# Designing a nanobody against holo-ACP synthase

The target is holo-ACP synthase from Pseudoclavibacter alba: MDTAPANLAGIGVDTVELSRFAAVLDGTPRFLERVFAPGERGLSCRSLAARLAAREAAIKAIGGLDGLTLLDLEVVREPSGAPRFARGERLDAVLASRGIGALHLSLSHDGNQAIAFVVAEWAKS

The starting nanobody, numbered sequentially rather than by an antibody scheme: DVQLQASGGGSVQAGGSLRLSCVASQNDLFLATMGWYRQVPGSQRERVALIGFGSTKYAGSVEGRFTISRDNAKNSIYLQMNNLKPEDSAVYYCRAIGDSDYWGQGTQVTVSS

Modelled complex:
């Protein structure tokens, strides 16, 4: 039985109910620009819900949002389709100030739910 | 362009209850993360409770006694504070985090023994 990884800084998980999220998008026109980075705003409702879940999970994993806005937690995709957080200057600075070196992200959908899982690792040395 | 107004503070004896309210000036402010913070003079502001899109988180010192909630129709969040203790005395601030960081003006809570 393995012990917890020595380099684990935090874990976060969160879900977003798709039908409720869709209602908020429809009823709150500026919600999109309040939460999502410009490059995300053209995505489908399903994709946006997962990215909101990613933000919520990241906040838990890194110990809060002080020094960041929600726009700083932009999700991008590798050519393979794998999601990750875009590493901009503000996010990098806050992660460094907290001793965090890496963020890992996984997204999934199941029925009316989007789910995100985030693992934060301490920076080495 | 966004204002948060906190209210509902006051004086109460230990064991009592208070309900704080925070009203947003913009109808698009039901944002992913809102919360309540408190500050005692000479100390740093501490996080009391957070409410995300569908989740809540509490400081250990208030868990089981305080409840954060949101009313989307009224652009408001609330903090129901039960079984208040003198240690809960502070200025309470609401906060919204979206495309920027928005803070309300504080409301004083005083709990006498």
């Amino acid at each position: 039985m393995d012990t917890a990884p020595a380099n684990l800084a935090g874990i976060g998980v969160d879900t977003v109910e798709l039908s409720r999220f869709a209602a908020v998008l429809d009823g709150t026109p500026r919600f999109l620009e309040r939460v999502f980075a410009p490059g995300e705003r053209g995505l489908s409702c399903r994709s946006l819900a997962a990215r909101l879940a990613a933000r919520e999970a990241a906040i838990k994993a890194i110990g809060g949002l002080d020094g960041l806005t929600l726009l700083d937690l932009e999700v991008v995709r590798e050519p393979s389709g794998a999601p990750r957080f875009a590493r901009g200057e503000r996010l990098d600075a806050v992660l460094a100030s907290r001793g965090i070196g890496a963020l890992h992200l996984s997204l999934s959908h199941d029925g009316n739910q989007a789910i995100a899982f985030v693992v934060a690792e301490w920076a080495k040395s | 362009d966004v204002q948060l107004q906190a209210s509902g503070g006051g004086s109460v004896q230990a064991g009592g209850s208070l309900r704080l309210s925070c009203v947003a000036s913009q109808n698009d402010l039901f944002l992913a993360t809102m919360g309540w913070y408190r500050q005692v003079p000479g100390s740093q502001r501490e996080r009391v409770a957070l409410i995300g899109f569908g989740s809540t988180k509490y400081a250990g010192s208030v868990e089981g006694r305080f409840t954060i909630s949101r009313d989307n129709a009224k652009n408001s969040i609330y903090l129901q504070m039960n079984n208040l203790k003198p240690e809960d005395s502070a200025v309470y601030y609401c906060r919204a985090i979206g495309d920027s960081d928005y803070w309300g003006q504080g409301t004083q809570v005083t709990v006498s023994s």

All structures and binding effects here are computational predictions, not measurements.

## CDR2 and its neighbours

Q: In what direction, if any, would G52->R move predicted binding relative to the starting design, our first reference?

A: Sharply downward. The binder's G52 only grazes target E56, and with arginine no reliable pose emerges. A salt bridge might seem within reach, but there is probably no room for so long a side chain.

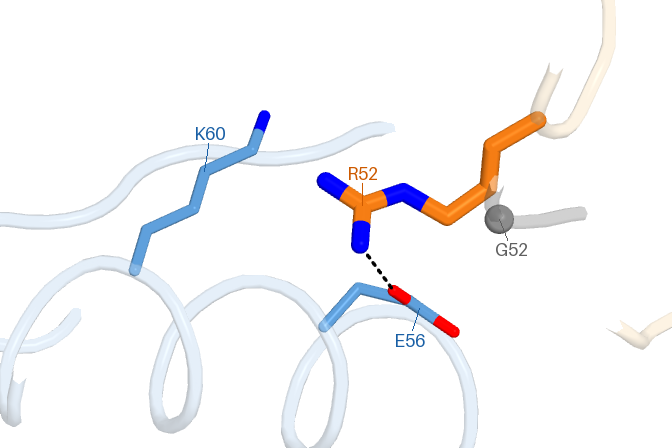
G52->R near target E56 and K60, with the old side chain gray, the new one orange and target residues blue. Only one of the repeated predictions is pictured each time, with dashes for its possible hydrogen bonds; the discussion ignores those that don't recur across predictions.

Q: Can I order F53->L without worrying about losing predicted binding?

A: No, it drops steeply. The binder's F53 nestles among target V16, R20, F21, V24 and L52, and makes backbone hydrogen bonds with R20 and E56. The leucine variant cannot be placed confidently, perhaps because it fills this pocket less well than a flat ring.

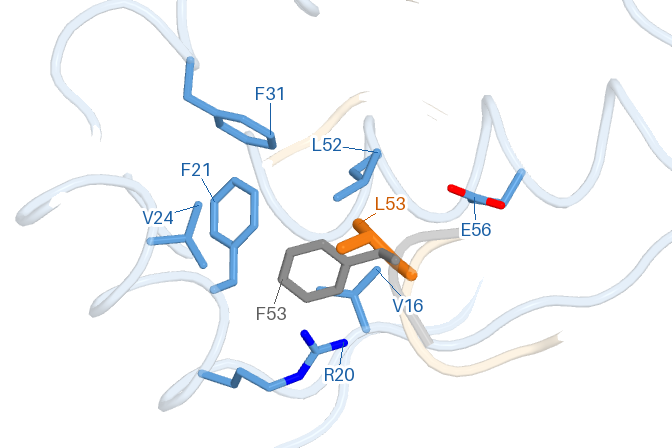
F53->L laid onto the earlier pose, among target V16, R20, F21, V24 and L52.

Q: Is predicted binding diminished in the G54->Q variant?

A: No, it is enhanced, and this becomes the reference. Glycine had no lasting contact. Glutamine hydrogen-bonds to target T15 and to the backbone of T15 and E17, while resting against V16 and E17. Its amide, both donor and acceptor, suits an exposed strand.

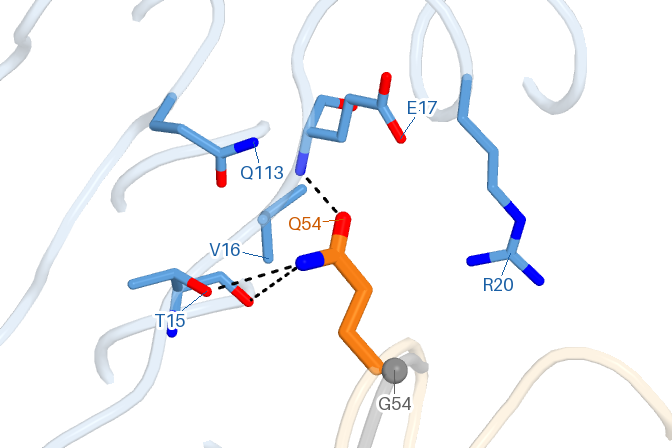
G54->Q beside target T15, V16 and E17.

Q: How does L31->F/F53->M stack up against the reference on predicted binding?

A: Far behind, with no dependable pose. The binder's L31, in CDR1, lay against target V24, T28 and F31. Enlarging it may crowd that patch, and flexible methionine may poorly replace the ring at 53, but the two effects cannot be separated.

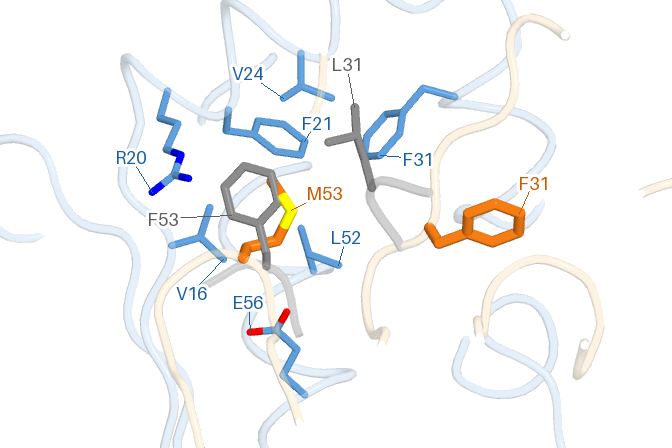
L31->F/F53->M with target V16, F21, V24, F31 and L52.

## CDR3 and the CDR2 loop

Q: Which way, if any, would R95->L/D99->F move computed binding?

A: Far downward, leaving no trustworthy pose. The binder's R95 formed a salt bridge with target D66. Its D99 formed another with target R34, shared a backbone hydrogen bond with that residue and touched L71. Hydrophobic replacements give up both charge pairs, though either mutation could be responsible.

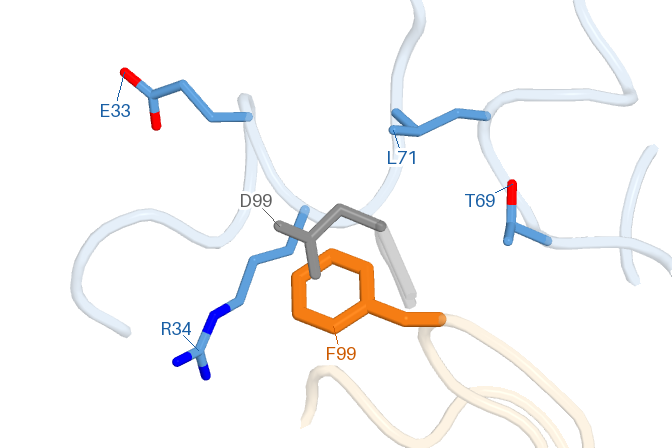
D99->F near target E33, R34, T69 and L71.

Q: Can I order F53->P and expect binding to hold?

A: No, predicted binding falls heavily and the pose becomes uncertain. Proline lacks both the aromatic ring that filled the target's pocket and a backbone NH, so packing and hydrogen bonding may both suffer.

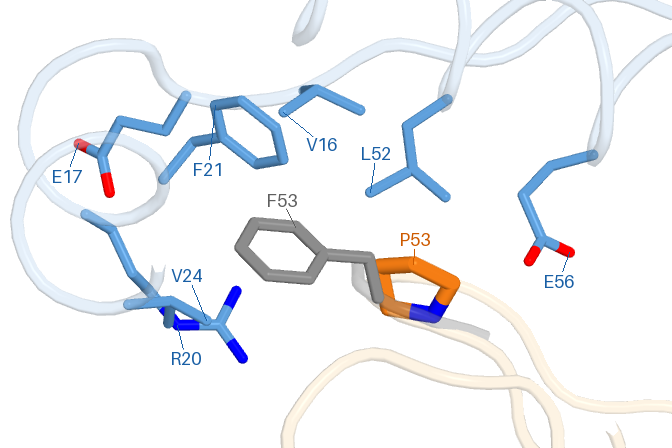
F53->P among target V16, R20, F21, V24, L52 and E56.

Q: Does G98->A diminish modelled binding?

A: No, it is about the same, and the reference stays. Alanine keeps the backbone hydrogen bond to target L70 and adds a contact with R34. The methyl group fits but apparently contributes little.

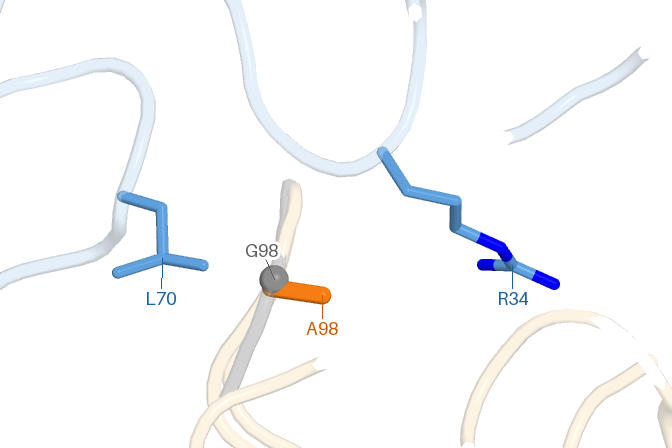
G98->A beside target R34 and L70.

Q: How does K57->E/G98->A compare with the reference in the predictions?

A: It comes out ahead, and both mutations are kept. The binder's K57 had no stable partner, whereas E57 lies against target K60 and A98 behaves as before. Since G98->A alone was neutral, the gain probably comes from putting a negative charge in place of a positive one near that lysine, although no salt bridge appears.

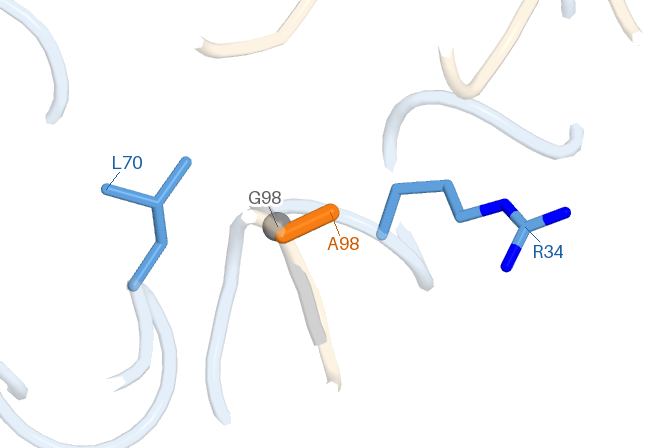
The G98->A part of this round, with target R34 and L70.

## CDR1 and the patch around target L70

Q: In what direction, if any, would I97->L shift predicted binding?

A: It stays roughly put, so the reference is unchanged. Isoleucine touched target L65, and leucine reaches L70 too. Elsewhere, binder D28 gains a salt bridge with target R30. Either hydrophobic shape seems to serve, and the added contacts bring no clear benefit.

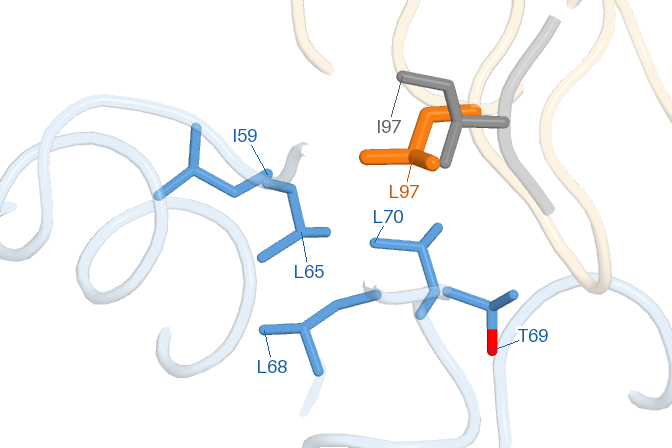
I97->L near target L65, L68, T69 and L70.

Q: Can I order L29->I/A32->P/I97->L without fearing a predicted loss?

A: Yes, binding should improve, and all three mutations enter the reference. The binder's I29 now rests on target R34, which leucine only brushed. P32 settles against target F31, V35, L52 and L70, a hydrophobic patch that alanine hardly reached, and L97 spreads over L65, L68, T69 and L70.

CDR1 also rearranges: F30 meets target V24 and F31, while D28 trades its contacts with target R30 and R34 for P29. I97->L alone was neutral, which points toward the CDR1 pair without singling out either.

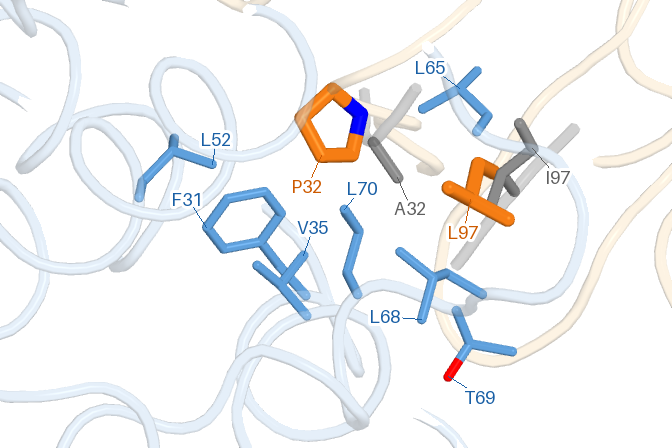
A32->P and I97->L with target F31, V35, L52, L65 and L70.

## The target's strands and the loops nearby

Q: Is computed binding diminished in the Q54->L variant?

A: Yes, greatly. Glutamine hydrogen-bonded to target T15 and Q113 and to the backbone of T15 and E17. Leucine packs against V16 and E17 but makes none of those bonds, which suggests that this site needs more than bulk.

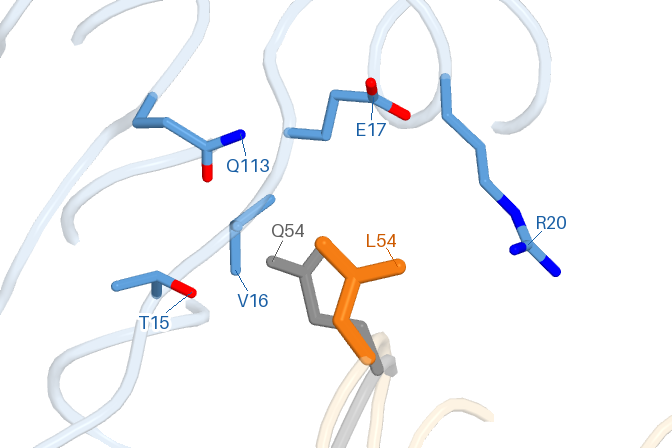
Q54->L beside target T15, V16, E17 and Q113.

Q: How does S100->G stack up against the reference on predicted binding?

A: Roughly level, and it is not kept. Serine and glycine both only skim target T69, so the hydroxyl seems dispensable. A few contacts elsewhere lapse without evident cost, including binder Y102's hydrogen bond to target R34.

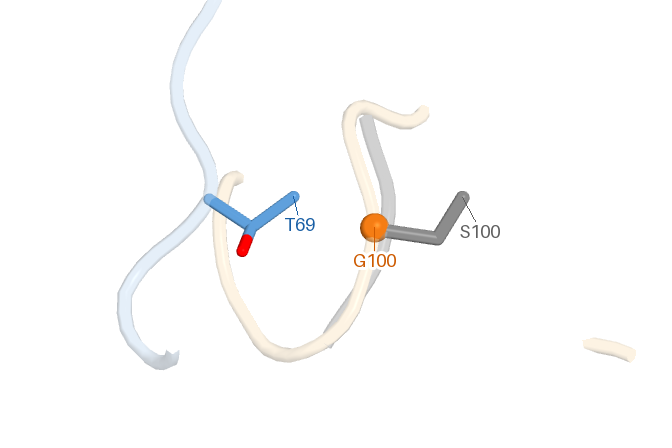
S100->G near target T69.

Q: Which way, if any, would S55->N move modelled binding?

A: Neither way to speak of, so serine stays. Both small polar side chains hydrogen-bond to target D14, and they appear interchangeable in that role.

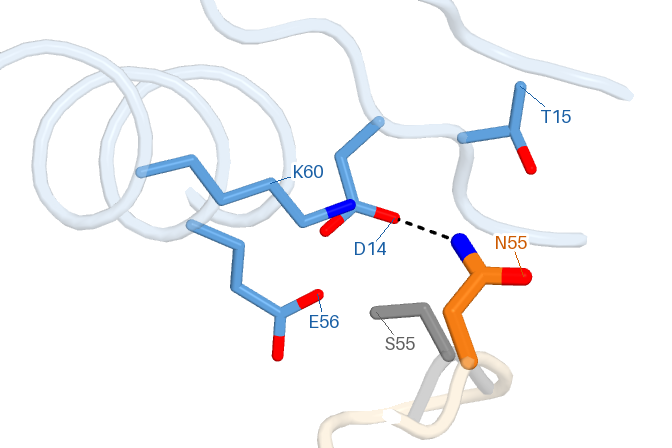
S55->N with target D14, T15, E56 and K60.

Q: Can I safely order F53->P on the present reference?

A: No, predicted binding again plunges, with no credible pose. The gains made elsewhere evidently cannot make up for removing the ring from the pocket around target F21.

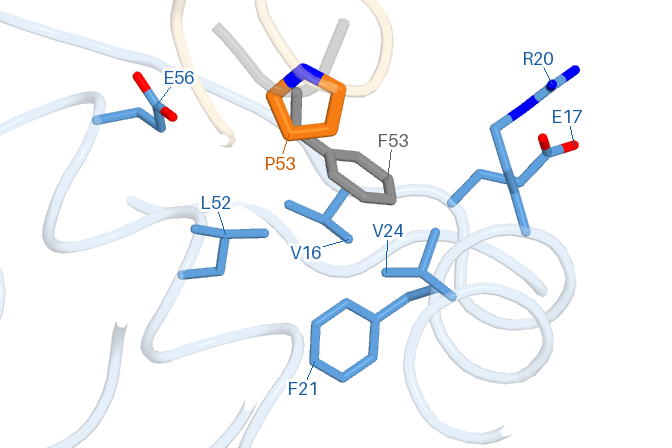
F53->P in this background, among target V16, R20, F21, V24 and L52.

Q: Is predicted binding diminished by T33->V?

A: No, it is enhanced, giving a new reference. Threonine contacted target L65, while valine also reaches E56 and L70. The two are nearly the same shape, so swapping a hydroxyl for a methyl probably suits the neighbouring leucines.

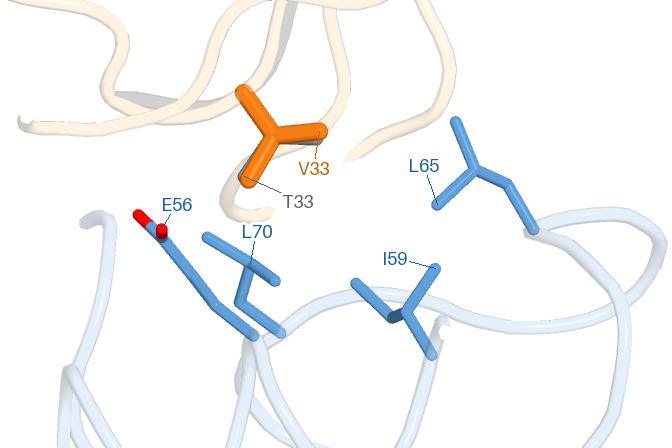
T33->V among target E56, I59, L65 and L70.

Q: Where does Q54->I stand against the reference on computed binding?

A: Far behind. Isoleucine retains only the contact with target V16, and binder V33 loses touch with target E56. As with leucine, the likely cost is the loss of glutamine's hydrogen bonds.

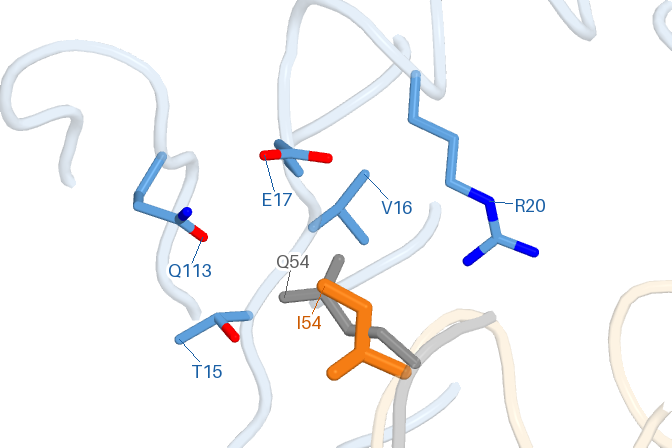
Q54->I beside target T15, V16, E17 and Q113.

## Across the three loops

Q: In what direction, if any, would P32->M move predicted binding?

A: Steeply downward. Methionine leaves proline's patch of target F31, V35, L52 and L70 and lies against R34 instead. Binder D28 regains its salt bridge with that arginine, but I29, F30 and V33 each lose a contact. Compact, rigid proline may both fit the patch and hold CDR1 in shape.

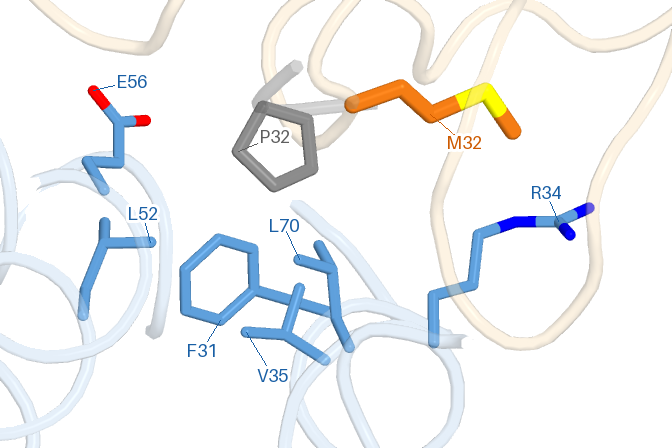
P32->M with target F31, R34, V35, L52 and L70.

Q: Can I order Q54->H/R95->N/S100->N without worrying about binding?

A: No, it is predicted to drop, and the reference stands. Histidine keeps a hydrogen bond to the backbone of target E17 and adds one to R20, but loses those to T15 and Q113. N95 gives up arginine's salt bridge with target D66 and its contact with L65, while position 100 still only grazes T69. The losses at 54 and 95 are both plausible causes.

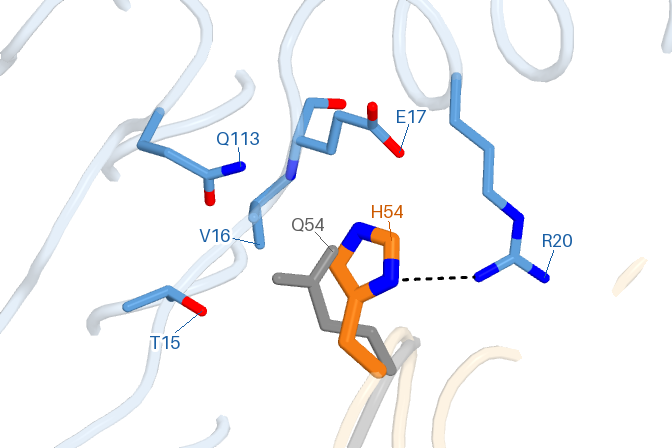
The Q54->H part of this round, with target T15, E17, R20 and Q113.

Q: Is modelled binding diminished in the Y102->G variant?

A: Yes, severely. Tyrosine's hydrogen bond to target R34 disappears, as do binder D1's salt bridges with target R30 and R34. New contacts, from binder S55 to target K60 and from L97 to I59, do not compensate. Because the tyrosine's bond lapsed harmlessly with S100->G, the ring may matter more as a support for this edge of the binder.

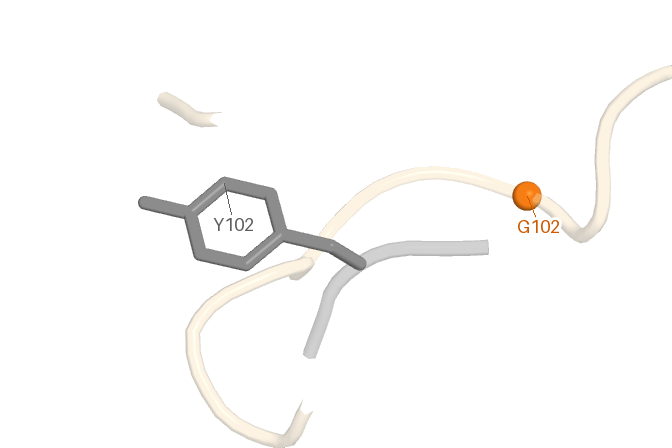
Y102->G with the old binder laid onto the new pose, and no target residue near enough to draw.

## What the target wants

The best design carries L29->I/A32->P/T33->V/G54->Q/K57->E/I97->L/G98->A. It has a confidently modelled interface and is predicted to bind far better than the start.

Its sequence: DVQLQASGGGSVQAGGSLRLSCVASQNDIFLPVMGWYRQVPGSQRERVALIGFQSTEYAGSVEGRFTISRDNAKNSIYLQMNNLKPEDSAVYYCRALADSDYWGQGTQVTVSS

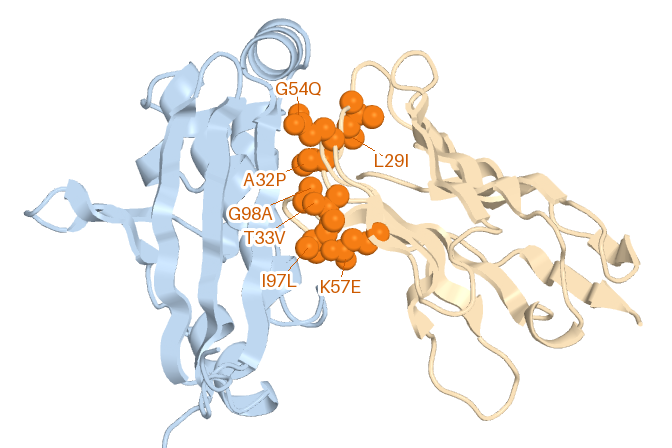
The final complex, with the target pale blue, the binder pale orange and the mutated side chains as orange spheres.

The predictions favor a hydrophobic centre: phenylalanine at binder position 53 for the pocket around target F21, proline at 32 against F31, V35, L52 and L70, and valine at 33 with leucine or isoleucine at 97 beside L65.

Around that centre, they favor matched polar groups. Binder Q54 bonds to the target's T15 to E17 strand, serine or asparagine at 55 meets D14, and E57 sits by K60. Binder R95 pairs with target D66, while D1, D99 and Y102 gather around target R34, though the support for keeping R95 and D99 comes only from combined mutations. Positions 98 and 100 tolerate the small residues tried.

The predictions argue against arginine at 52, leucine or proline at 53, aliphatic side chains at 54, methionine at 32 and glycine at 102.